Engineer: The target is a DUF2187 domain-containing protein from Bacillaceae: MAKKNAKVGDLISFQRKDLLIEGEVVIVRDNSVIVKVSDEDKAKLDYETPRTVVKHSNYVIQPMVTA

The starting nanobody, numbered sequentially along its chain, is: QVQLVESGGGPVEAGGSLRLSCAASGRVDDNYRFAWFRQAPGKEREFLSVLDWYSGLSSIADSVKGRFTMSRDPAKITVYLQMNGLKPEDTAVYYCAAIRRLTLGGYDNPGKYDDWGQGTQVTVSS

The predicted pose of the binder on its target:
């Protein structure tokens, strides 16, 4: 059964530079998503902006957090 | 709230291995993160690793990368810390911690974690 791709607004988890990273999907592309990560994770990854690209095969869509 | 119980500590010779367990009980859902910290006498708690319960993905701190790995058993609601190549400098009380994800990031900050175990002592002899 094919996995579903994330949608704008979804929270995802992925591994980058051996770190567990979480992000919110801001753009969906054909083969990837662009996600916004925390300022802490941006700094740990040594990125200039808090956005990065993640292939659809490389993330897990996190379930929605409920109260 | 979850209750955490660590086990598997004890004395070990330098170069040896131990596997620590952290059994979780209570209300554990897919939004939890579990972490290992340690604290040597007179030092601050040191982050070692974090694991996302839903995905099973983990991070390992640079200071122990290559020697320590974190894993989980969903059936037992348990996380593990496999420690290889142990050194006298690894002597510490090892703590399991948990947080239910409400904000992103900060997983290496012990102040972010709501639930803590009582700790298990690891003593590495030379």
């Amino acid at each position: 059964m094919a996995k579903k791709n994330a949608k704008v607004g979804d929270l995802i988890s992925f591994q980058r530079k051996d770190l567990l990273i979480e992000g919110e999907v801001v753009i969906v592309r054909d083969n990837s998503v662009i996600v916004k990560v925390s300022d802490e994770d941006k700094a740990k990854l040594d990125y200039e902006t808090p956005r990065t690209v993640v292939k659809h095969s490389n993330y897990v869509i996190q379930p929605m957090v409920t109260a | 709230q979850v209750q955490l119980v660590e086990s598997g500590g004890g004395p070990v010779e330098a170069g040896g291995s131990l596997r620590l367990s952290c059994a979780a009980s209570g209300r554990v859902d897919d939004n939890y993160r579990f972490a290992w910290f340690r604290q040597a006498p007179g030092k601050e708690r040191e982050f070692l690793s974090v694991l996302d319960w839903y995905s099973g993905l983990s991070s390992i701190a640079d200071s122990v990368k290559g020697r320590f790995t974190m894993s989980r058993d969903p059936a037992k609601i348990t996380v593990y810390l496999q420690m290889n190549g142990l050194k006298p400098e690894d002597t510490a009380v090892y703590y399991c911690a948990a947080i239910r994800r409400l904000t992103l990031g900060g997983y290496d900050n012990p102040g972010k974690y709501d639930d803590w175990g009582q700790g298990t002592q690891v003593t590495v002899s030379s």

Every structure and binding effect here is computed rather than measured.

The first round changes the binder's R to H at position 33, D to S at 52, Y to K at 54 and D to Y at 108. R33 and D108 form salt bridges with target E22 and K44, D52 contacts target L20 and Q62 near E22, and Y54 rests on target V60, Q62 and P63. What is the expected effect?

Analyst: Binding is expected to diminish, so the parent stays. The variant has no reliable pose, and no one change can be blamed.

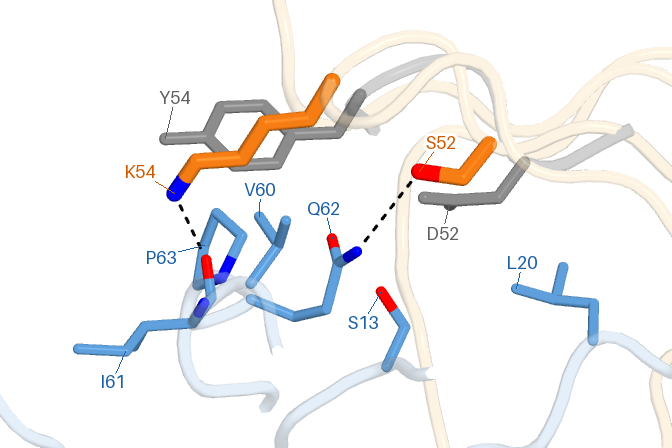
Y to K at 54 and D to S at 52 near target L20, V60 and Q62, with old side chains gray, new ones orange and target residues blue. Only one of the repeated predictions is pictured each time, with dashes for its possible hydrogen bonds; the discussion ignores those that don't recur across predictions.

Engineer: Take D to G at position 30, R to H at 33, S to T at 58 and Y to H at 107. D30 and Y107 only graze the target, R33 pairs with target E22, and S58 has a backbone hydrogen bond to target Q15. Positive, negative or null for affinity?

Analyst: Predicted positive, and this becomes the parent. H33 and H107 both hydrogen-bond to target E22, H107 lies against target L20, and T58 adds a backbone-to-backbone bond with L20. G30 stays peripheral. The added bonds may explain the gain, but the credit is shared.

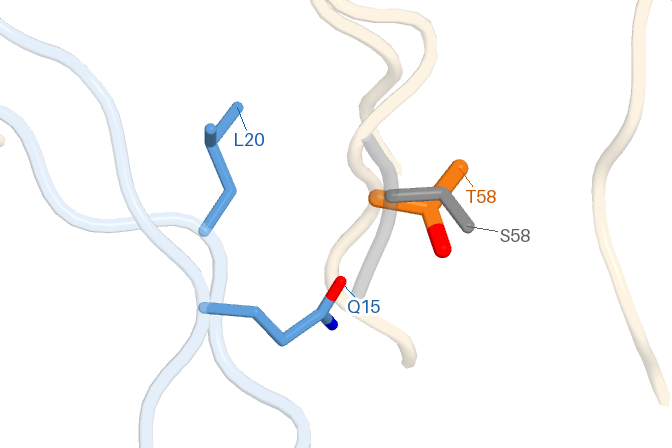
S to T at 58, beside target Q15 and L20.

Engineer: Now G to N at position 30, which brushes target Q62 and P63, and L to V at 57, which covers target S13, F14, Q15 and L20. Help or harm?

Analyst: Harm, by the prediction, with no dependable pose. Valine may be too short to span that patch, though N30 could also be responsible.

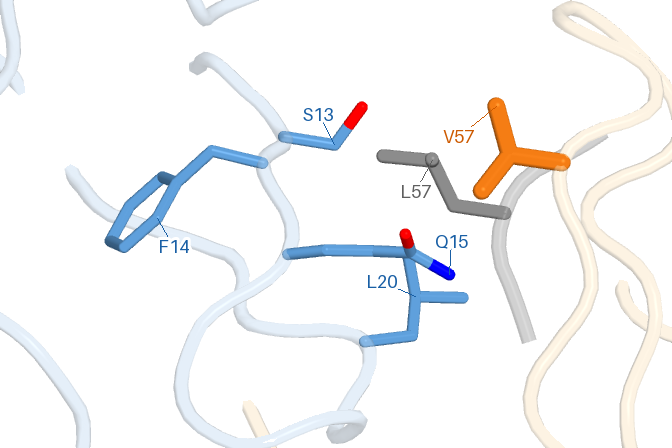
L to V at 57, beside target S13, F14, Q15 and L20.

Engineer: Suppose we swap H to L at position 33, L to Q at 57, T to Y at 58 and L to Y at 102. H33 bonds to target E22, L57 and T58 meet target Q15 and L20, and L102 touches target L11 and Q62. An upgrade?

Analyst: No, a large predicted downgrade, without a trustworthy pose. Leucine's side chain cannot hydrogen-bond to E22, and glutamine makes a hydrophobic contact polar. Either might contribute.

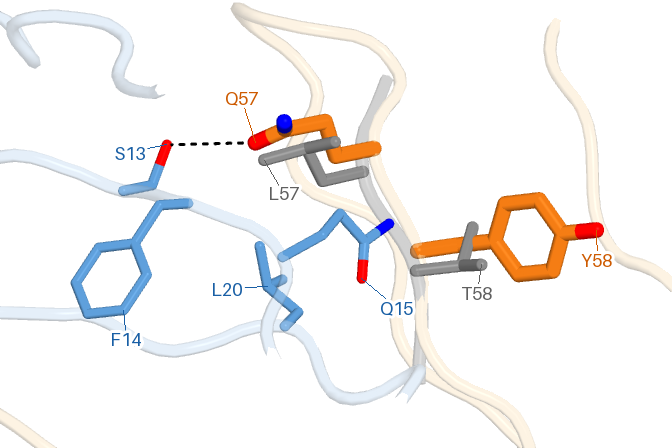
L to Q at 57 and T to Y at 58, near target F14, Q15 and L20.

Engineer: What should I expect from Y to W at position 54 and D to Y at 108? Y54 lies on target V60, Q62 and P63, and D108 now sits near target E40.

Analyst: Enhanced binding is expected, and both carry forward. W54 keeps Q62 and P63 and hydrogen-bonds to the target's I61 backbone. Y108 leans on target K44, and binder R101 gains a salt bridge to target E22. The new bond and the removal of a negative charge near E40 could both help.

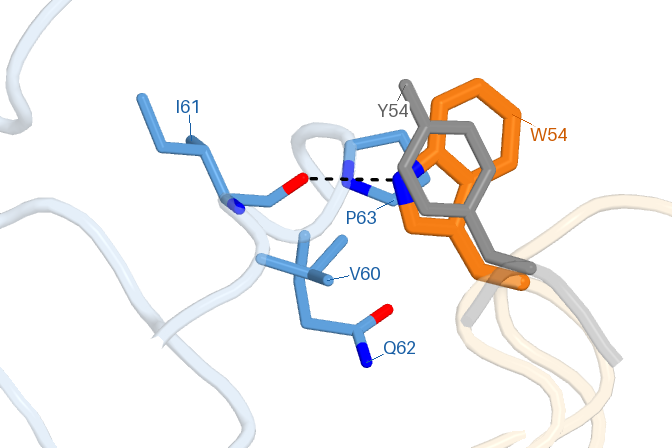
Y to W at 54, beside target I61, Q62 and P63.

Engineer: Rate D to N at position 52, in CDR2. The aspartate touches target L20, bonds to Q62 and lies near E22.

Analyst: Strongly positive in the prediction, making a new parent. N52 keeps L20 and Q62 and now hydrogen-bonds to E22. An amide of similar size probably turns repulsion between two acids into attraction. Binder S55 and H107 also gain bonds to target S13 and E40, while R101 loses its salt bridge.

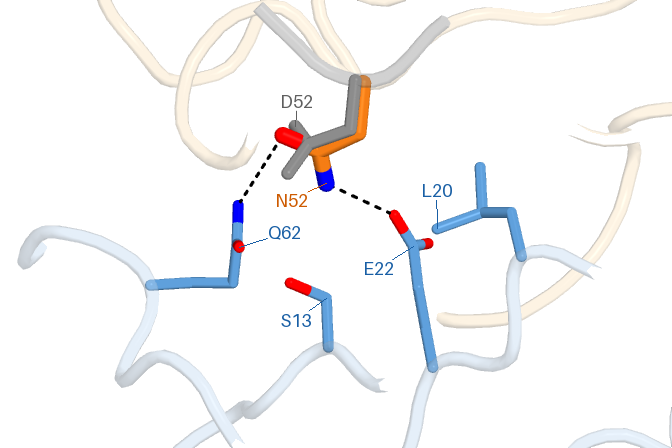
D to N at 52, among target L20, E22 and Q62.

Engineer: Consider N to S at position 31, T to N at 58, S to T at 59 and Y to L at 108. N31 skims target P63 to V65, T58 and S59 bond to the target's L20 backbone, and Y108 rests on target E40 and K44. Does that help or harm?

Analyst: It is predicted to harm badly, and no pose is convincing. Disturbing the CDR2 pairing with the target's strand is one possible cause.

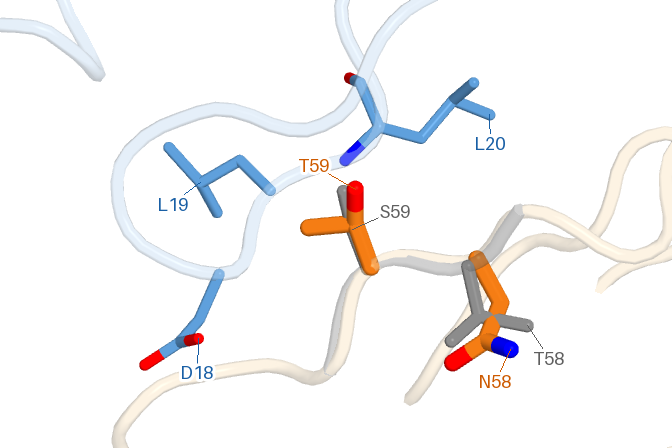
S to T at 59 and T to N at 58 near target L19 and L20, with the variant laid onto the parent's pose.

Engineer: Would G to K at position 30 be an upgrade? This CDR1 glycine hardly reaches target Q62 and P63.

Analyst: No, a large computed downgrade. K30 settles against P63, and binder W54 picks up target V60, so the contacts don't explain the loss.

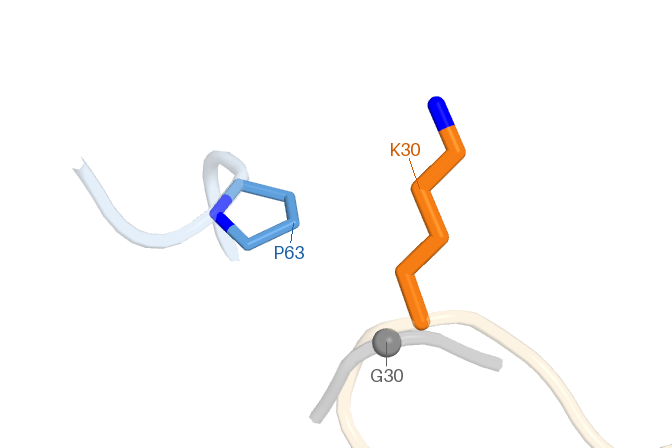
G to K at 30, beside target P63.

Engineer: And the expected effect of G to D at position 30, the same lightly touching glycine?

Analyst: Weaker binding is expected. D30 just grazes target P63, although binder R101 regains its salt bridge. Since both charges do worse, the loop may prefer glycine's backbone freedom.

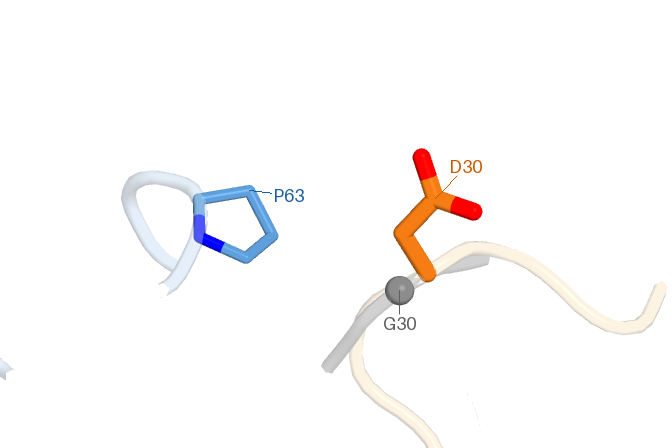
G to D at 30, beside target P63.

Engineer: Rate S to H at position 55, S to Y at 59, G to H at 106 and H to K at 107. These hydrogen-bond to target S13, L20, E40 and E22 respectively.

Analyst: Very negative, as modelled. H55 keeps S13, and K107 forms salt bridges with target E22 and D41. But Y59 loses the L20 bond, H106 has no lasting contact, and binder N52 lets go of L20 and E22. The salt bridges apparently cannot repay those losses.

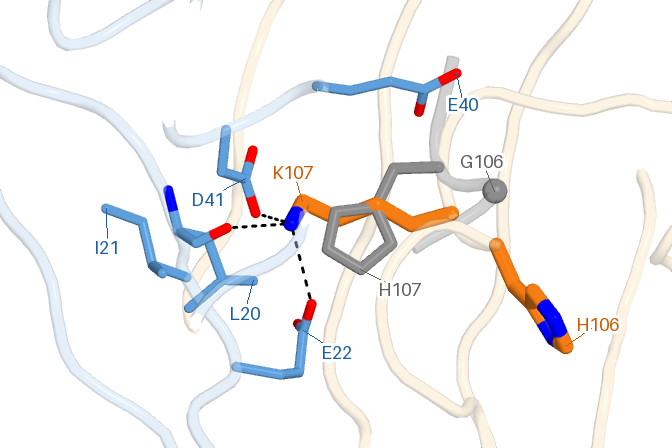
H to K at 107 and G to H at 106, near target E22, E40 and D41.

Engineer: Do R to N at position 101 and Y to W at 108 help or harm? R101 only brushes target E22, while Y108 lies on target E40 and K44.

Analyst: They are predicted to harm. N101 makes no stable contact, W108 scarcely reaches E40 and K44, and binder H107 loses its E40 bond. The larger ring may fit poorly, though it isn't tested alone.

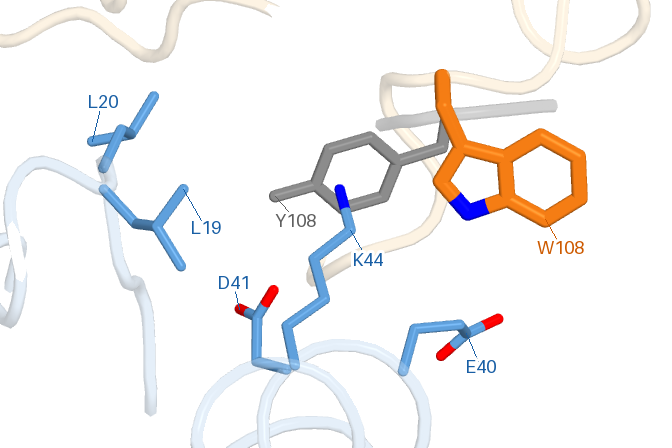
Y to W at 108, near target E40 and K44.

Engineer: Suppose we swap T to F at position 58, where the backbone bonds to target Q15 and L20. An upgrade?

Analyst: More of a wash in the prediction, so T58 stays. F58 only skims target D18, L19 and L20. The contacts don't explain why losing those bonds costs so little.

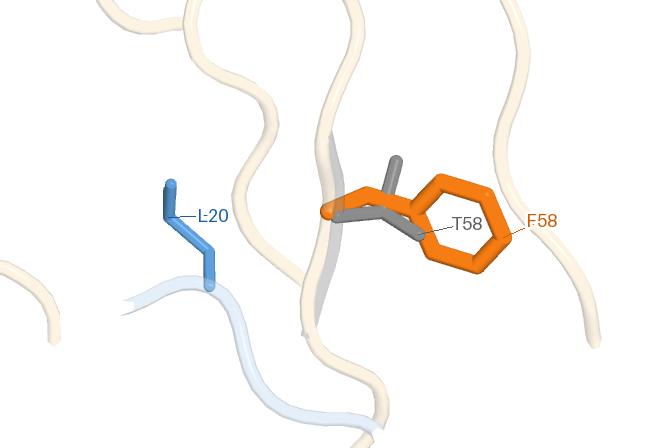
T to F at 58, beside target L20.

Engineer: What do you expect from G to I at position 30 and S to R at 55? G30 is at the rim, while S55 bonds to target S13 and touches V60.

Analyst: Binding is expected to fall sharply. The pose shifts, I30 has no steady partner, and R55 just reaches the target's S57 and Y59. Binder H33 and N52 both lose their bonds to target E22. Added bulk at either site may displace the binder.

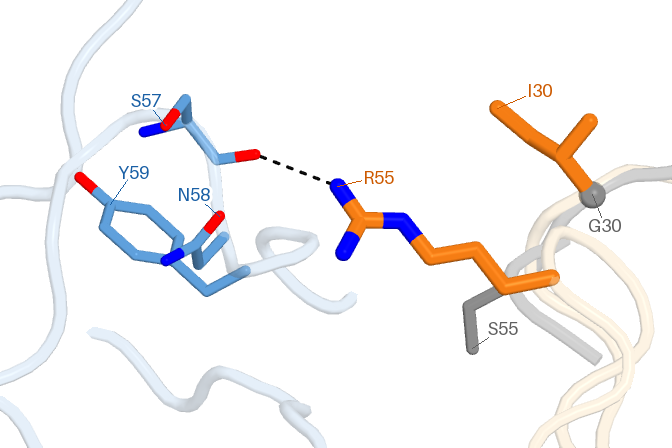
S to R at 55 and G to I at 30, with target S57, N58 and Y59 drawn and the parent laid onto the new pose.

Engineer: Rate S to F at position 59. The serine touches target L19 and hydrogen-bonds to the L20 backbone.

Analyst: Strongly negative in the prediction, with no credible pose. Phenylalanine has no hydroxyl and is much larger. The variants carrying threonine or tyrosine here also fare badly, so the site probably needs serine's small size as well as its hydroxyl.

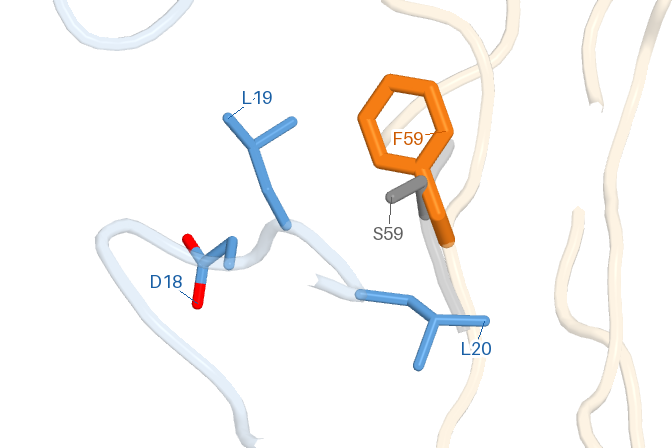
S to F at 59, beside target D18, L19 and L20.

Engineer: Take S to A at position 55 and T to S at 58. S55 contacts target S13 and V60, and T58 bonds to target Q15 and L20. Help or harm?

Analyst: Predicted harm. A55 keeps V60 but has no hydroxyl for S13, and S58 keeps only Q15. Binder H107 also loses its E40 bond. Since position 58 tolerates phenylalanine, the missing hydroxyl is a reasonable but unproven suspect.

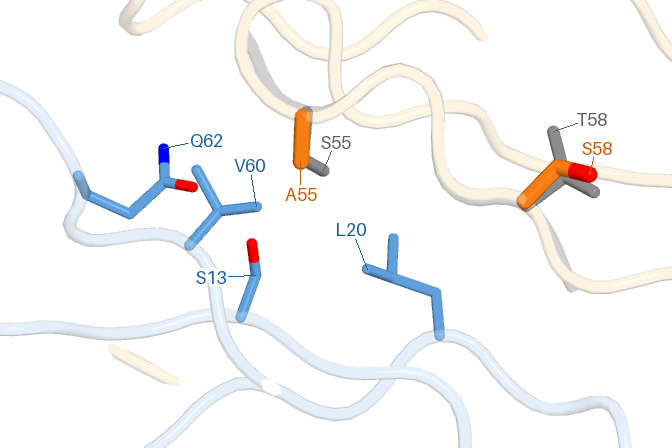
T to S at 58 and S to A at 55, near target S13, L20 and V60.

Engineer: Is G to K at position 106 an upgrade? This CDR3 glycine's backbone bonds to target E40.

Analyst: No, a modelled downgrade. Despite its opposite charge, K106 barely meets E40, and binder H107 loses its E40 bond too, although Y108 gains one to target D41. Glycine probably allows the loop shape that presents its backbone to E40.

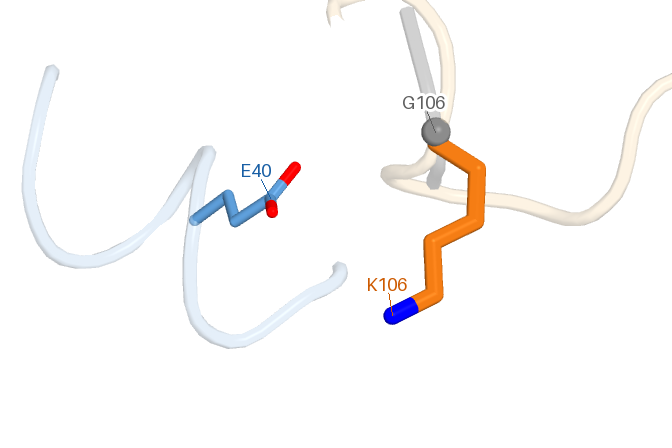
G to K at 106, beside target E40.

Engineer: What is the expected effect of Y to S at position 108, where the ring sits against target E40 and K44?

Analyst: Diminished binding is expected. S108 only brushes E40, binder L104 leaves target V37, and H107 loses its E40 bond and its packing against E22. Tryptophan comes with the same losses, suggesting that tyrosine's particular shape braces CDR3.

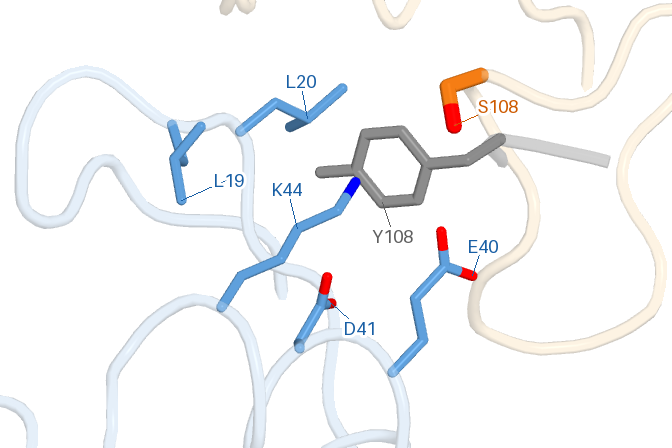
Y to S at 108, near target E40 and K44.

Engineer: Rate G to E at position 30, R to Q at 100, G to I at 105 and H to L at 107. The first three barely reach the target, while H107 contacts target L20, E22 and E40.

Analyst: Heavily negative, as computed. E30 meets target P63, and Q100 and I105 stay marginal. L107 keeps only its backbone bond to E40, and binder G106 loses its own, though R101 regains its salt bridge. Losing the histidine and either glycine could all matter.

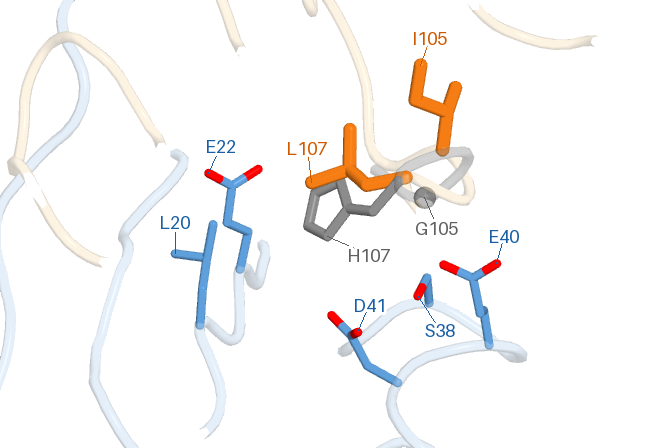
H to L at 107 and G to I at 105, near target L20, E22, S38 and E40.

Engineer: Try S to A at position 55, T to S at 58, H to Y at 107 and Y to D at 108. The old residues contact target S13, Q15, E22 and K44 respectively, among others. Help or harm?

Analyst: Harm is predicted, and the parent stays. The bonds from 55 to S13 and from 58 to L20 go. Y107 holds E22 but not E40, and D108 puts a negative charge near E40. The first two changes already do worse as a pair, so the others' share is unclear.

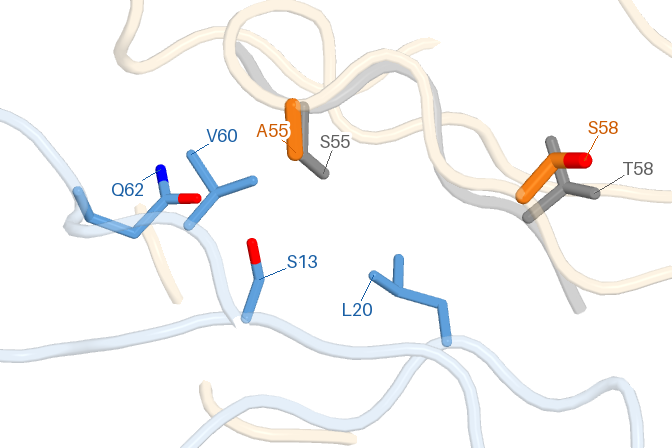
T to S at 58 and S to A at 55, beside target S13, L20 and V60.

Engineer: Which design is best overall?

Analyst: The one from the sixth round, with a confident modelled interface and far better predicted binding than the start. It carries G30, H33, N52, W54, T58, H107 and Y108: QVQLVESGGGPVEAGGSLRLSCAASGRVDGNYHFAWFRQAPGKEREFLSVLNWWSGLTSIADSVKGRFTMSRDPAKITVYLQMNGLKPEDTAVYYCAAIRRLTLGGHYNPGKYDDWGQGTQVTVSS

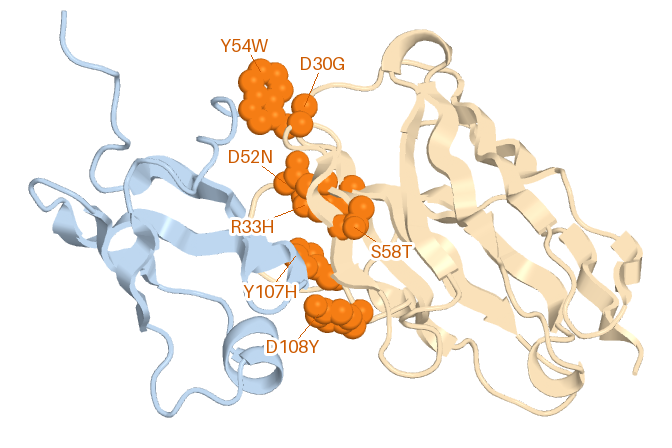
The final complex, with the target pale blue, the binder pale orange and side chains that differ from the start as orange spheres.

Engineer: So what does this target want from a binder?

Analyst: The predictions favor hydrogen-bond donors around target E22, supplied by binder H33, N52 and H107, with the clearest evidence for asparagine over aspartate at 52. In CDR2, they favor W54 against target I61 to P63, leucine at 57 across target S13 to Q15 and L20, and small serines at 55 and 59 bonding to target S13 and the L20 backbone. Position 58 is more tolerant.

In CDR3, they favor L104 against target E22, G23 and V37, the backbones of G106 and H107 bonding to target E40, and tyrosine at 108 against target E40 and K44. They argue against acids beside E22 or E40, bulk at 55 or 59, and replacing the glycines at 30 or 106. An extra salt bridge does not by itself mean better predicted binding.